Mutating a nanobody against a Bacillaceae nucleotidyltransferase domain-containing protein

Target sequence: MAEVHHREAILSKISNILRENLGDKQVTVYLFGSWAKGNIHTSSDIDIAIDHKNLPNGFLYRIRAAFEESTIPYQIDAIDLPNVDENFRNKVFREGIQWDVCKSESPLRTKH

Starting nanobody binder, numbered sequentially like the target: EVQLVESGGGLVQAGGSLRLSCVASGIDISGSQMAWYRQPPGNERDWVATIRDDIKYYADSVKGRFTVSRDNAKNTLYLQMNSLEPEDTATYYCWDMTNFIWGQGTLVTVSS

Here is the predicted structure of the unmutated complex.
Amino acid sequence: MAEVHHREAILSKISNILRENLGDKQVTVYLFGSWAKGNIHTSSDIDIAIDHKNLPNGFLYRIRAAFEESTIPYQIDAIDLPNVDENFRNKVFREGIQWDVCKSESPLRTKH
Amino acid sequence: EVQLVESGGGLVQAGGSLRLSCVASGIDISGSQMAWYRQPPGNERDWVATIRDDIKYYADSVKGRFTVSRDNAKNTLYLQMNSLEPEDTATYYCWDMTNFIWGQGTLVTVSS
């Protein structure tokens, strides 16, 4: 239970940063990797993927800088999903947890 | 108590069919991103299928043979497995990605 609340708090901070920097842009965000499968014991990087159609070049630099300036105590590996190879992109679509940063504080349900 | 309970596994001849069920209690899965994973003996869990609303994704090894579906009225996720092969032998797990809950698994053994 404490681990679940910690994970939710971290993901909520990430969601707030994404919302502040992406606004109401047409984007879909995925959590993937070990955090998406509940394997937080390894303290591995938090892997996120940003799917979009028309974000300006350099948006990912701005997002990464915002994460670096934050109080989040994990490395966040943010990727530009349209620009990765098709096999990797399909894996993210299939196994990632999709979240709408404009409508939700977290990709996970926060109430019971 | 919140839990996912899989059932419907067993021993089946190659070419046969099984239908797995994953019944949720204590939570509502009707808005959840859900998946099936399987763990062959002595191996890691492999992704099988994902359902988000009505959009369905399948591993290449099961495409055309397996169908994932959801009955929201029964709060149940299904995996219909047809044309089973010995390579499908595994423990099958239900994964609620939105509520971050794994089921306990149900064993499927496919004999030649």
């Amino acid at each position: 239970m404490a681990e679940v609340h910690h994970r939710e708090a971290i993901l909520s901070k990430i969601s707030n940063i994404l919302r502040e920097n992406l606004g109401d842009k047409q984007v879909t965000v995925y959590l993937f990797g070990s955090w998406a499968k509940g394997n937080i014991h390894t303290s591995s990087d938090i892997d996120i993927a940003i799917d979009h159609k028309n974000l300006p070049n350099g948006f990912l630099y701005r997002i990464r800088a915002a994460f670096e300036e934050s109080t989040i105590p994990y490395q966040i590996d943010a990727i530009d999903l349209p620009n990765v190879d098709e096999n990797f992109r399909n894996k993210v679509f299939r196994e990632g947890i999709q979240w709408d940063v404009c409508k939700s504080e977290s990709p996970l349900r926060t109430k019971h | 108590e919140v839990q996912l309970v899989e059932s419907g596994g067993g021993l089946v001849q190659a070419g046969g069919s099984l239908r797995l069920s994953c019944v949720a209690s204590g939570i509502d899965i009707s808005g959840s991103q859900m998946a099936w994973y399987r763990q062959p003996p002595g191996n890691e869990r492999d992704w099988v299928a994902t359902i988000r609303d009505d959009i369905k994704y399948y591993a290449d090894s099961v495409k055309g043979r397996f169908t994932v579906s959801r009955d929201n009225a029964k709060n149940t996720l299904y995996l219909q497995m047809n044309s089973l092969e010995p390579e499908d032998t595994a423990t099958y797990y239900c994964w609620d990605m939105t509520n971050f809950i794994w089921g306990q698994g149900t064993l499927v053994t496919v004999s030649s």

All structures and effects here come from computer prediction, not from measurement.

1. How do the binder mutations Q33→R, R52→N, M97→A and T98→F affect the predicted favourability of binding? It drops sharply, and the starting design remains the running best. Originally, Q33 and R52 hydrogen-bond to the target's backbone, while M97 rests on target I97 and T98 on target R109. The mutant has no reliable pose. Shortening R52 and M97 may put their partners out of reach, but no single mutation can be blamed.

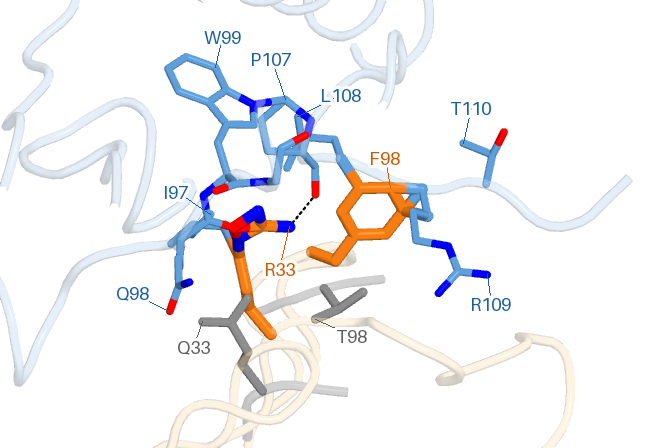
Q33→R and T98→F near target I97, Q98 and R109, with old side chains gray, new ones orange and target residues blue. Here and below, any dashes link polar atoms that lie close in one sampled model; the text follows the consensus of the predictions, so the two can differ.

2. Is the binder predicted to bind better with Y58→W and T98→S? No, about the same, so neither is kept. Either aromatic residue at 58 only grazes target R94. Serine at 98 preserves the packing and backbone-to-backbone hydrogen bond with target R109, suggesting that threonine's methyl group is dispensable. Binder K63 no longer sits near the like-charged target R94, without evident benefit.

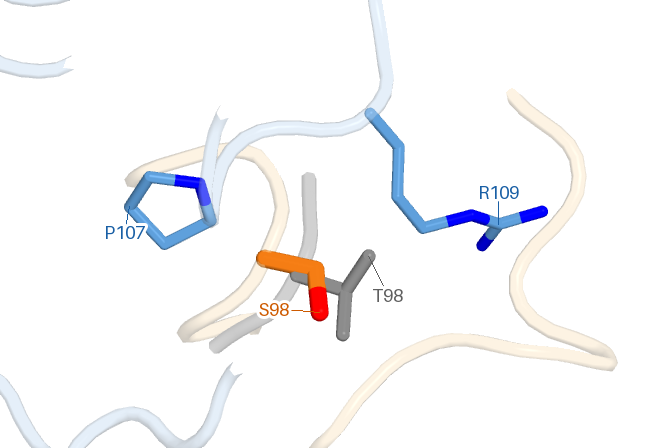
T98→S beside target P107 and R109.

3. Do D28→F, R52→Y, Y58→W and M97→A make a better or a worse binder in the prediction? A much worse one, with no dependable pose. Y58→W was tolerated in mutant 2, which points toward the others. Tyrosine probably cannot copy the way R52, in CDR2, donates hydrogen bonds to the backbone of target F93 and G96, and alanine offers target I97 little to lean on.

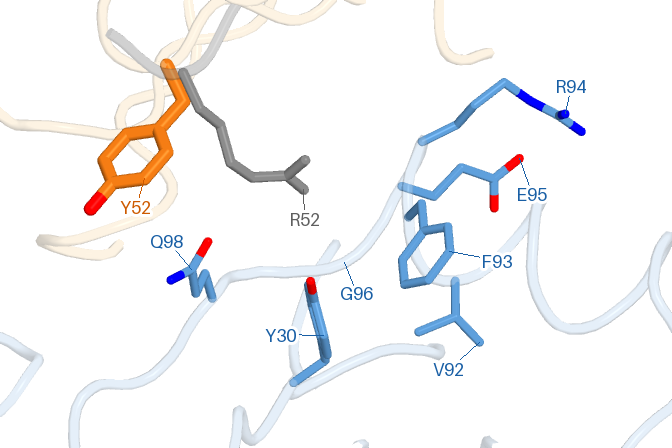
R52→Y near target F93, G96 and Q98.

4. What happens to predicted binding with T50→M and M97→I? It weakens greatly, and the model cannot place the binder with confidence. Methionine lacks the hydroxyl with which T50 can bond to the backbone of target R94. Isoleucine keeps position 97 hydrophobic, but its branched shape may fit against target I97 less well than flexible methionine. Either could be responsible.

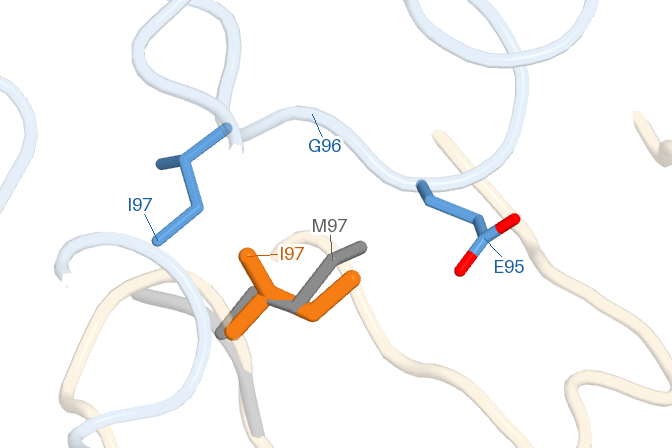
M97→I, overlaid on the earlier pose, near target E95, G96 and I97.

5. Should the binder be expected to bind better with S32→W and N99→Y? No, far worse. In the running best, S32 of CDR1 hydrogen-bonds to target R109, which N99 of CDR3 just brushes. Two large rings might crowd that arginine while removing a small polar partner, though the mutant gives no trustworthy pose in which to check this.

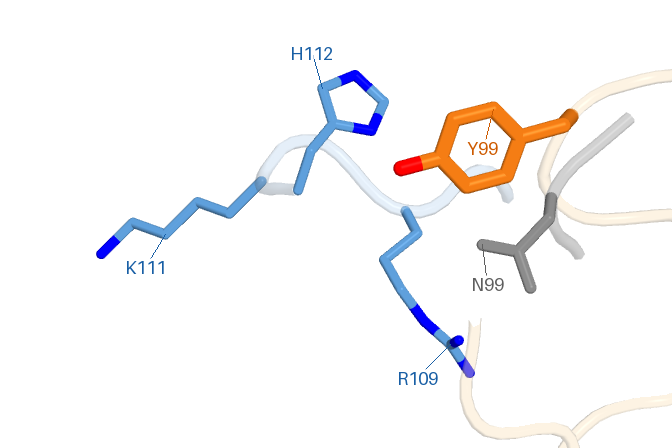
N99→Y, overlaid on the earlier pose, near target R109, K111 and H112.

6. Would you expect a better or a worse binder from R52→N and T98→Y? The prediction is a far worse one, without a settled pose. Asparagine is polar but probably too short to span target F93, G96 and Q98 as R52 does. A ring at 98 could also disturb the close backbone pairing with target R109. Mutant 1 combines the same two kinds of change, so they remain entangled.

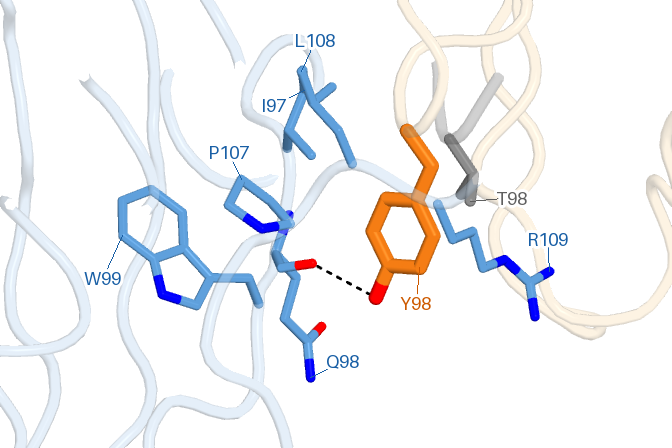
T98→Y near target P107, L108 and R109.

7. How does computed binding respond to D28→Y, R52→L, W95→D and N99→D? It becomes much less favourable, and no convincing pose emerges. Leucine's side chain cannot form the hydrogen bonds of R52, and aspartate gives up the broad ring that W95 lays against target K37. Any attraction between the new aspartates and the target's positive residues seems insufficient to compensate.

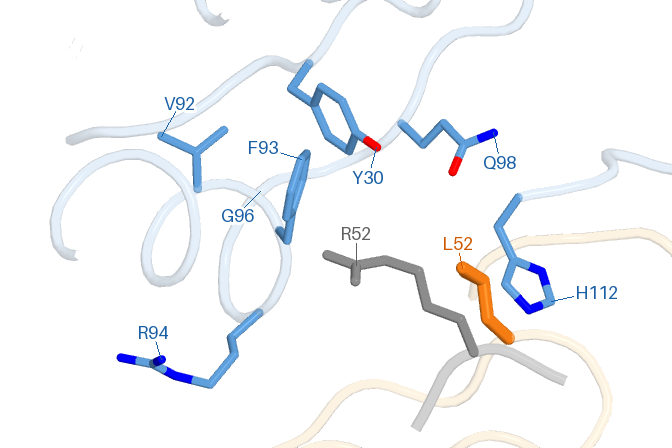
R52→L near target F93, G96 and Q98.

8. Do S32→D and Y57→L improve predicted binding? No, they worsen it greatly, leaving the pose uncertain. Aspartate looks a reasonable replacement for the serine that bonds to positively charged target R109. Leucine, however, removes the flat ring that Y57 sets against target R94, a common way to accommodate arginine. That is a plausible cause, although this pair cannot establish it.

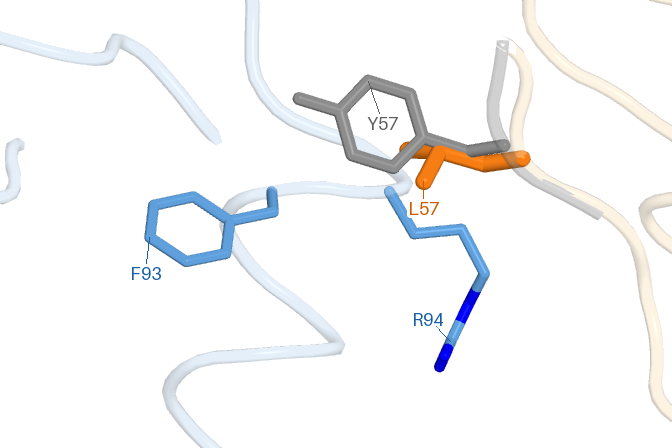
Y57→L beside target F93 and R94.

9. Is the modelled binder better or worse with D28→T, S32→D, D53→G and T98→D? Better, and with all four it becomes the running best. The contacts do not readily explain why. Positions 28, 32 and 98 all lose their hydrogen bonds to target R109; D32 now lies against target H112, and D98 skims target I97 and K111. Position 53 has no steady contact before or after. Binder Y57 gains contact with target F93, while binder Y37 loses its bond to target E95 and binder F100 leaves target L108. Moving negative charge toward the target's basic tail may help. The presence of S32→D here also makes Y57→L the likelier problem in mutant 8.

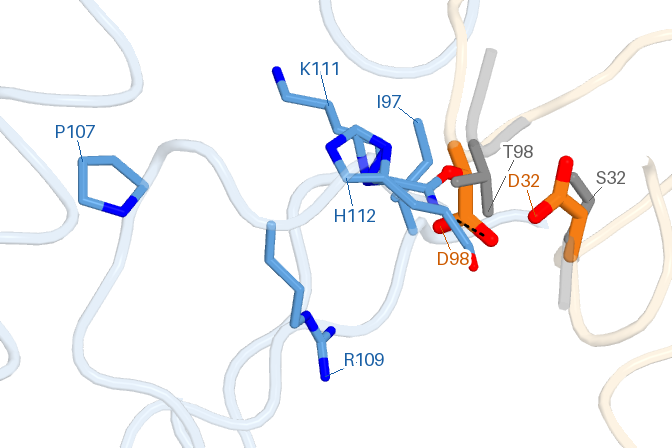
T98→D and S32→D near target R109, K111 and H112.

10. What do T50→S and F100→L do to the predicted favourability of binding? It falls steeply, with no reliable pose. F100, in CDR3, packs against target R7 and I97, and leucine offers them a smaller, nonaromatic surface. Serine retains a hydroxyl for the backbone of target R94, but may hold it less firmly in place than threonine. Even these conservative changes are not tolerated together.

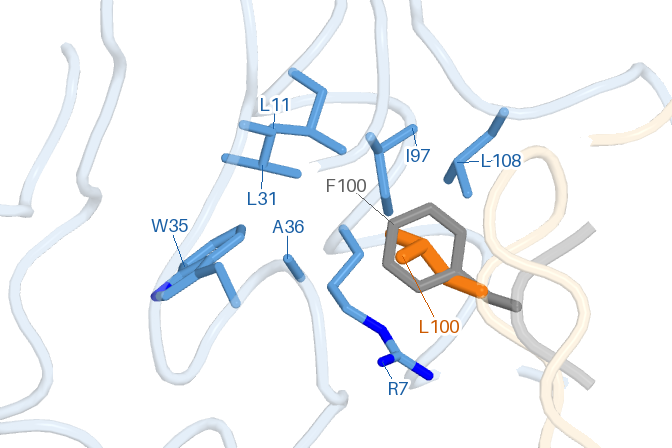
F100→L near target R7, A36 and I97.

11. Does the model favour binding more with R52→D, Y58→W, W95→D and F100→D? No, far less, and it finds no credible pose. In the running best, W95 packs on target K37 and bonds to the backbone of target A36, while F100 covers target R7 and I97. Aspartates strip away both rings. At 52, a carboxylate replaces a hydrogen-bond donor and would probably repel the target's backbone oxygens.

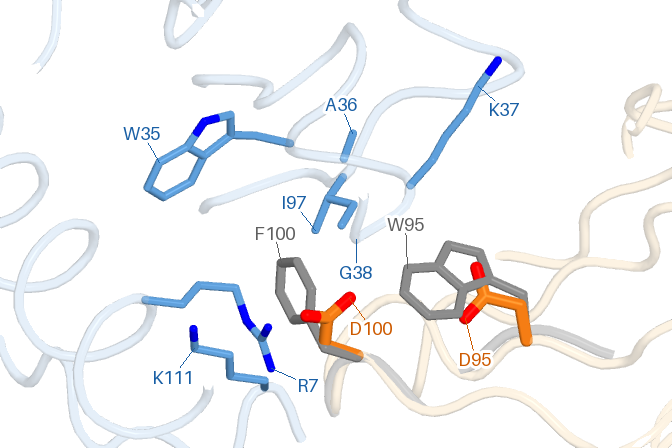
F100→D and W95→D, overlaid on the earlier pose, near target R7, A36, K37 and I97.

12. Do S30→R and F100→T yield a better or a worse predicted binder? A worse one. S30 only brushed target H112, and R30 finds no steady partner. T100 touches and hydrogen-bonds to target R7 but no longer reaches target I97. Binder Y37 regains its bond to target E95 and binder W95 adds packing on target A36, while binder Y57 leaves target F93. The new contacts apparently do not repay the loss of the ring at 100, though R30 may also cost something.

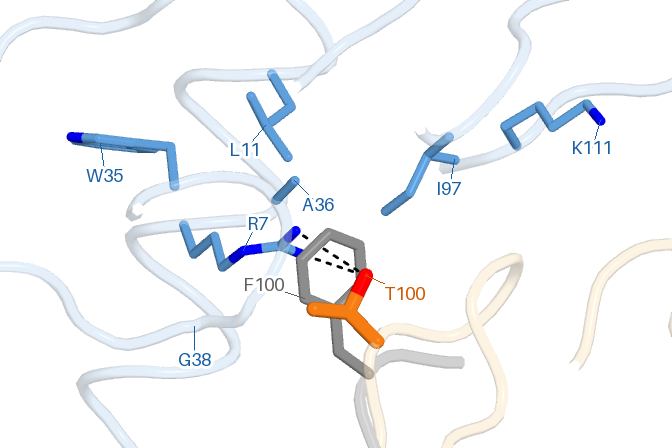
F100→T near target R7, A36 and I97.

13. How is predicted binding affected by Y58→F and F100→Y? It becomes more favourable, and both mutations join the running best. Y100 keeps the packing on target R7 and I97 and extends it to target W35, G38, I40 and L108. Its added hydroxyl hydrogen-bonds to the backbone of target W35 and G38, plausibly fixing the ring in place. Binder D32 now forms a salt bridge with target R109, binder D98 pairs with that arginine's backbone, and binder W95 packs on target A36. Position 58 merely loses its faint contact with target R94, so Y100 is the likelier source of the gain, though it is not tested alone.

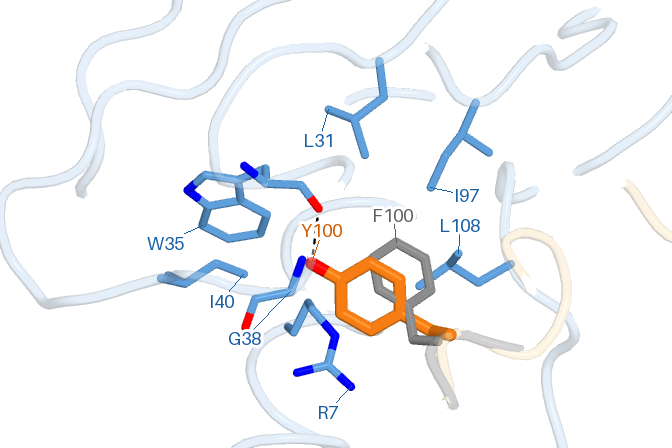
F100→Y among target R7, W35, G38, I40, I97 and L108.

14. Is binding predicted to be stronger with D98→W and Y100→F? No, much weaker. Without the hydroxyl, residue 100 loses its bonds to target W35 and G38 and packs only on target R7. W98 lies against target W99 and L108 but abandons the backbone pairing with target R109. Binder D32 also loses its salt bridge, and binder R52 its bond to target Q98. Added hydrophobic contact seems a poor exchange for this polar network.

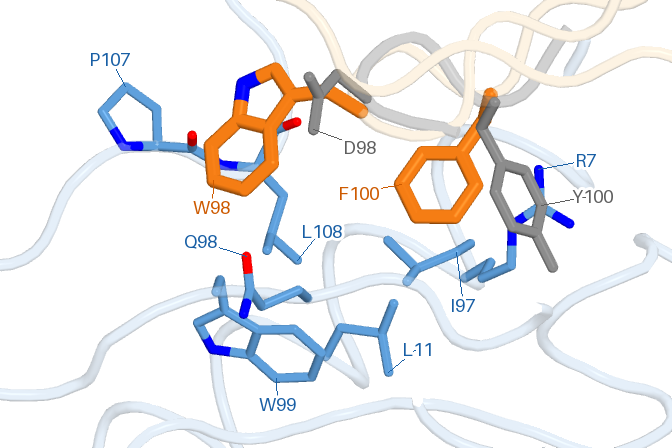
Y100→F and D98→W near target R7, W99 and L108.

15. Would Q33→R, R52→K, Y57→F and N99→V give a better or a worse binder, as computed? A far worse one, although many contacts survive. K52 still bonds to the backbone of target F93 and G96 but loses arginine's bond and packing with target Q98. R33 bonds to the backbone of target Q98 and P107, yet also stops packing on Q98. F57 stays on target R94, and V99 gains contact with target R109 and K111. The looser hold on target Q98 may matter, but the contacts hardly explain so large a drop.

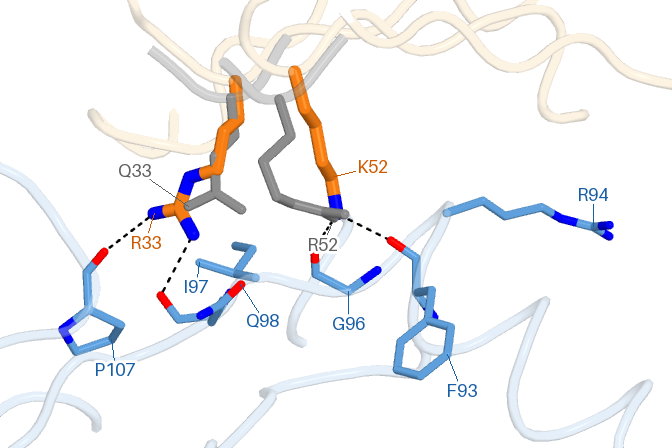
R52→K and Q33→R near target F93, G96, Q98 and P107.

16. Which way does predicted favourability move with Y57→F, D98→E, N99→P and Y100→V? Far down. Valine touches only target R7, giving up the rest of tyrosine's site, which is probably a major cost. F57 still meets target R94, while P99 has no steady contact. E98 packs on target L108 and R109 and bonds to the backbone of target R109 and T110, but binder D32 loses its salt bridge. Binder Q33 shifts from target Q98 to G96, and new contacts from binder W95 to target K37 and I97 do not rescue the mutant.

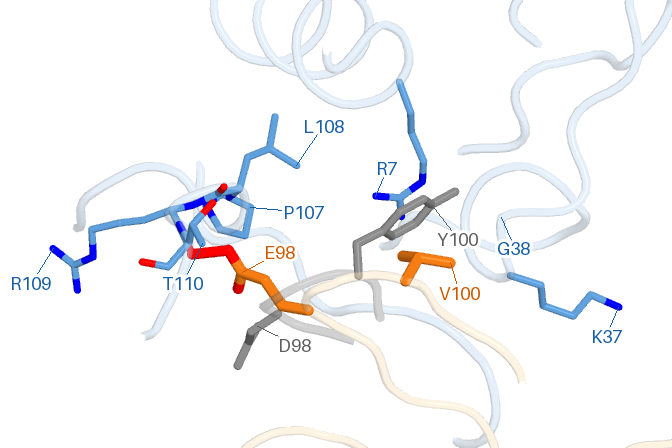
Y100→V and D98→E near target R7, L108, R109 and T110.

17. Does the binder do better in the prediction with T28→D, F58→Y, D98→W and Y100→F? No, far worse, and its pose is unresolved. This repeats mutant 14 while restoring two starting residues at positions with little or no target contact in the running best. Those reversions evidently cannot offset removing the hydroxyl at 100 and adding bulk at 98, beside target R109.

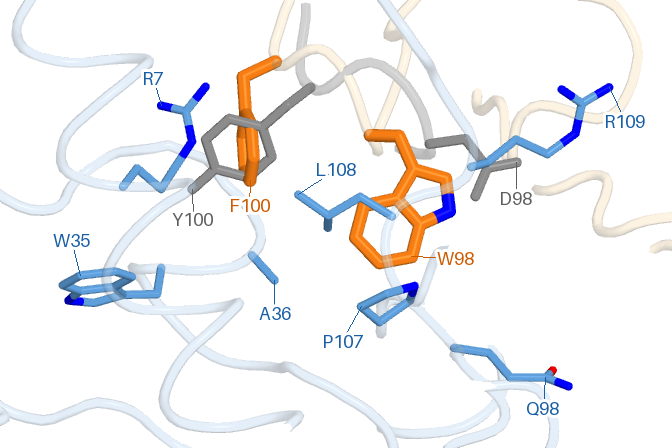
Y100→F and D98→W near target R7, W35, L108 and R109.

18. Do D32→W and Q33→S leave a better or a worse predicted binder? A much worse one, with no secure pose. Tryptophan cannot make the salt bridge from D32 to target R109, and serine is probably too short to replace Q33 in packing on target Q98 and bonding to its backbone. Tryptophan at 32 also accompanies the decline in mutant 5, though again with a second mutation.

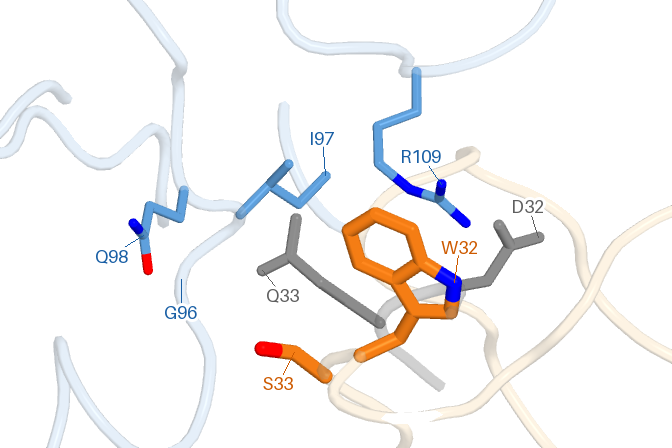
Q33→S and D32→W near target Q98 and R109.

The overall best is mutant 13, which carries D28→T, S32→D, D53→G, Y58→F, T98→D and F100→Y. It is predicted to bind far better than the starting design, with moderate confidence in its interface.

Its sequence: EVQLVESGGGLVQAGGSLRLSCVASGITISGDQMAWYRQPPGNERDWVATIRGDIKYFADSVKGRFTVSRDNAKNTLYLQMNSLEPEDTATYYCWDMDNYIWGQGTLVTVSS

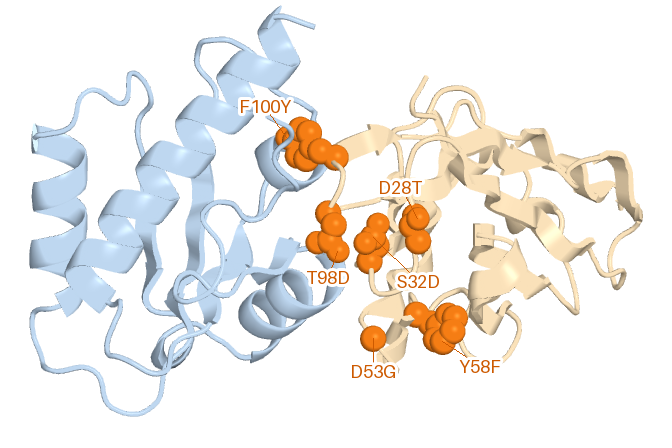
The final complex, with the target pale blue, the binder pale orange and side chains that differ from the start as orange spheres.

What does this target want from a binder? Every mutant changes several residues, so preferences at single positions are inferences. In CDR3, the predictions favour tyrosine at 100, with its ring against target R7 and I97 and its hydroxyl reaching the backbone of target W35 and G38. They also favour W95 on target A36 and K37, M97 on target I97, and a small polar residue at 98, aspartate in the best design, that allows backbone pairing with target R109.

In CDR1 and CDR2, they favour aspartate at 32 opposite target R109, Q33 and R52 holding target Q98 and the nearby backbone, and T50 and an aromatic residue at 57 meeting target R94. The binder's framework completes the interface, with Y37 and W102 on target K37 and W47 on target R94 and E95.

The predictions disfavour replacing R52, even with lysine, putting bulky rings at 32 or 98, and trading the rings at 57, 95 or 100 for smaller side chains.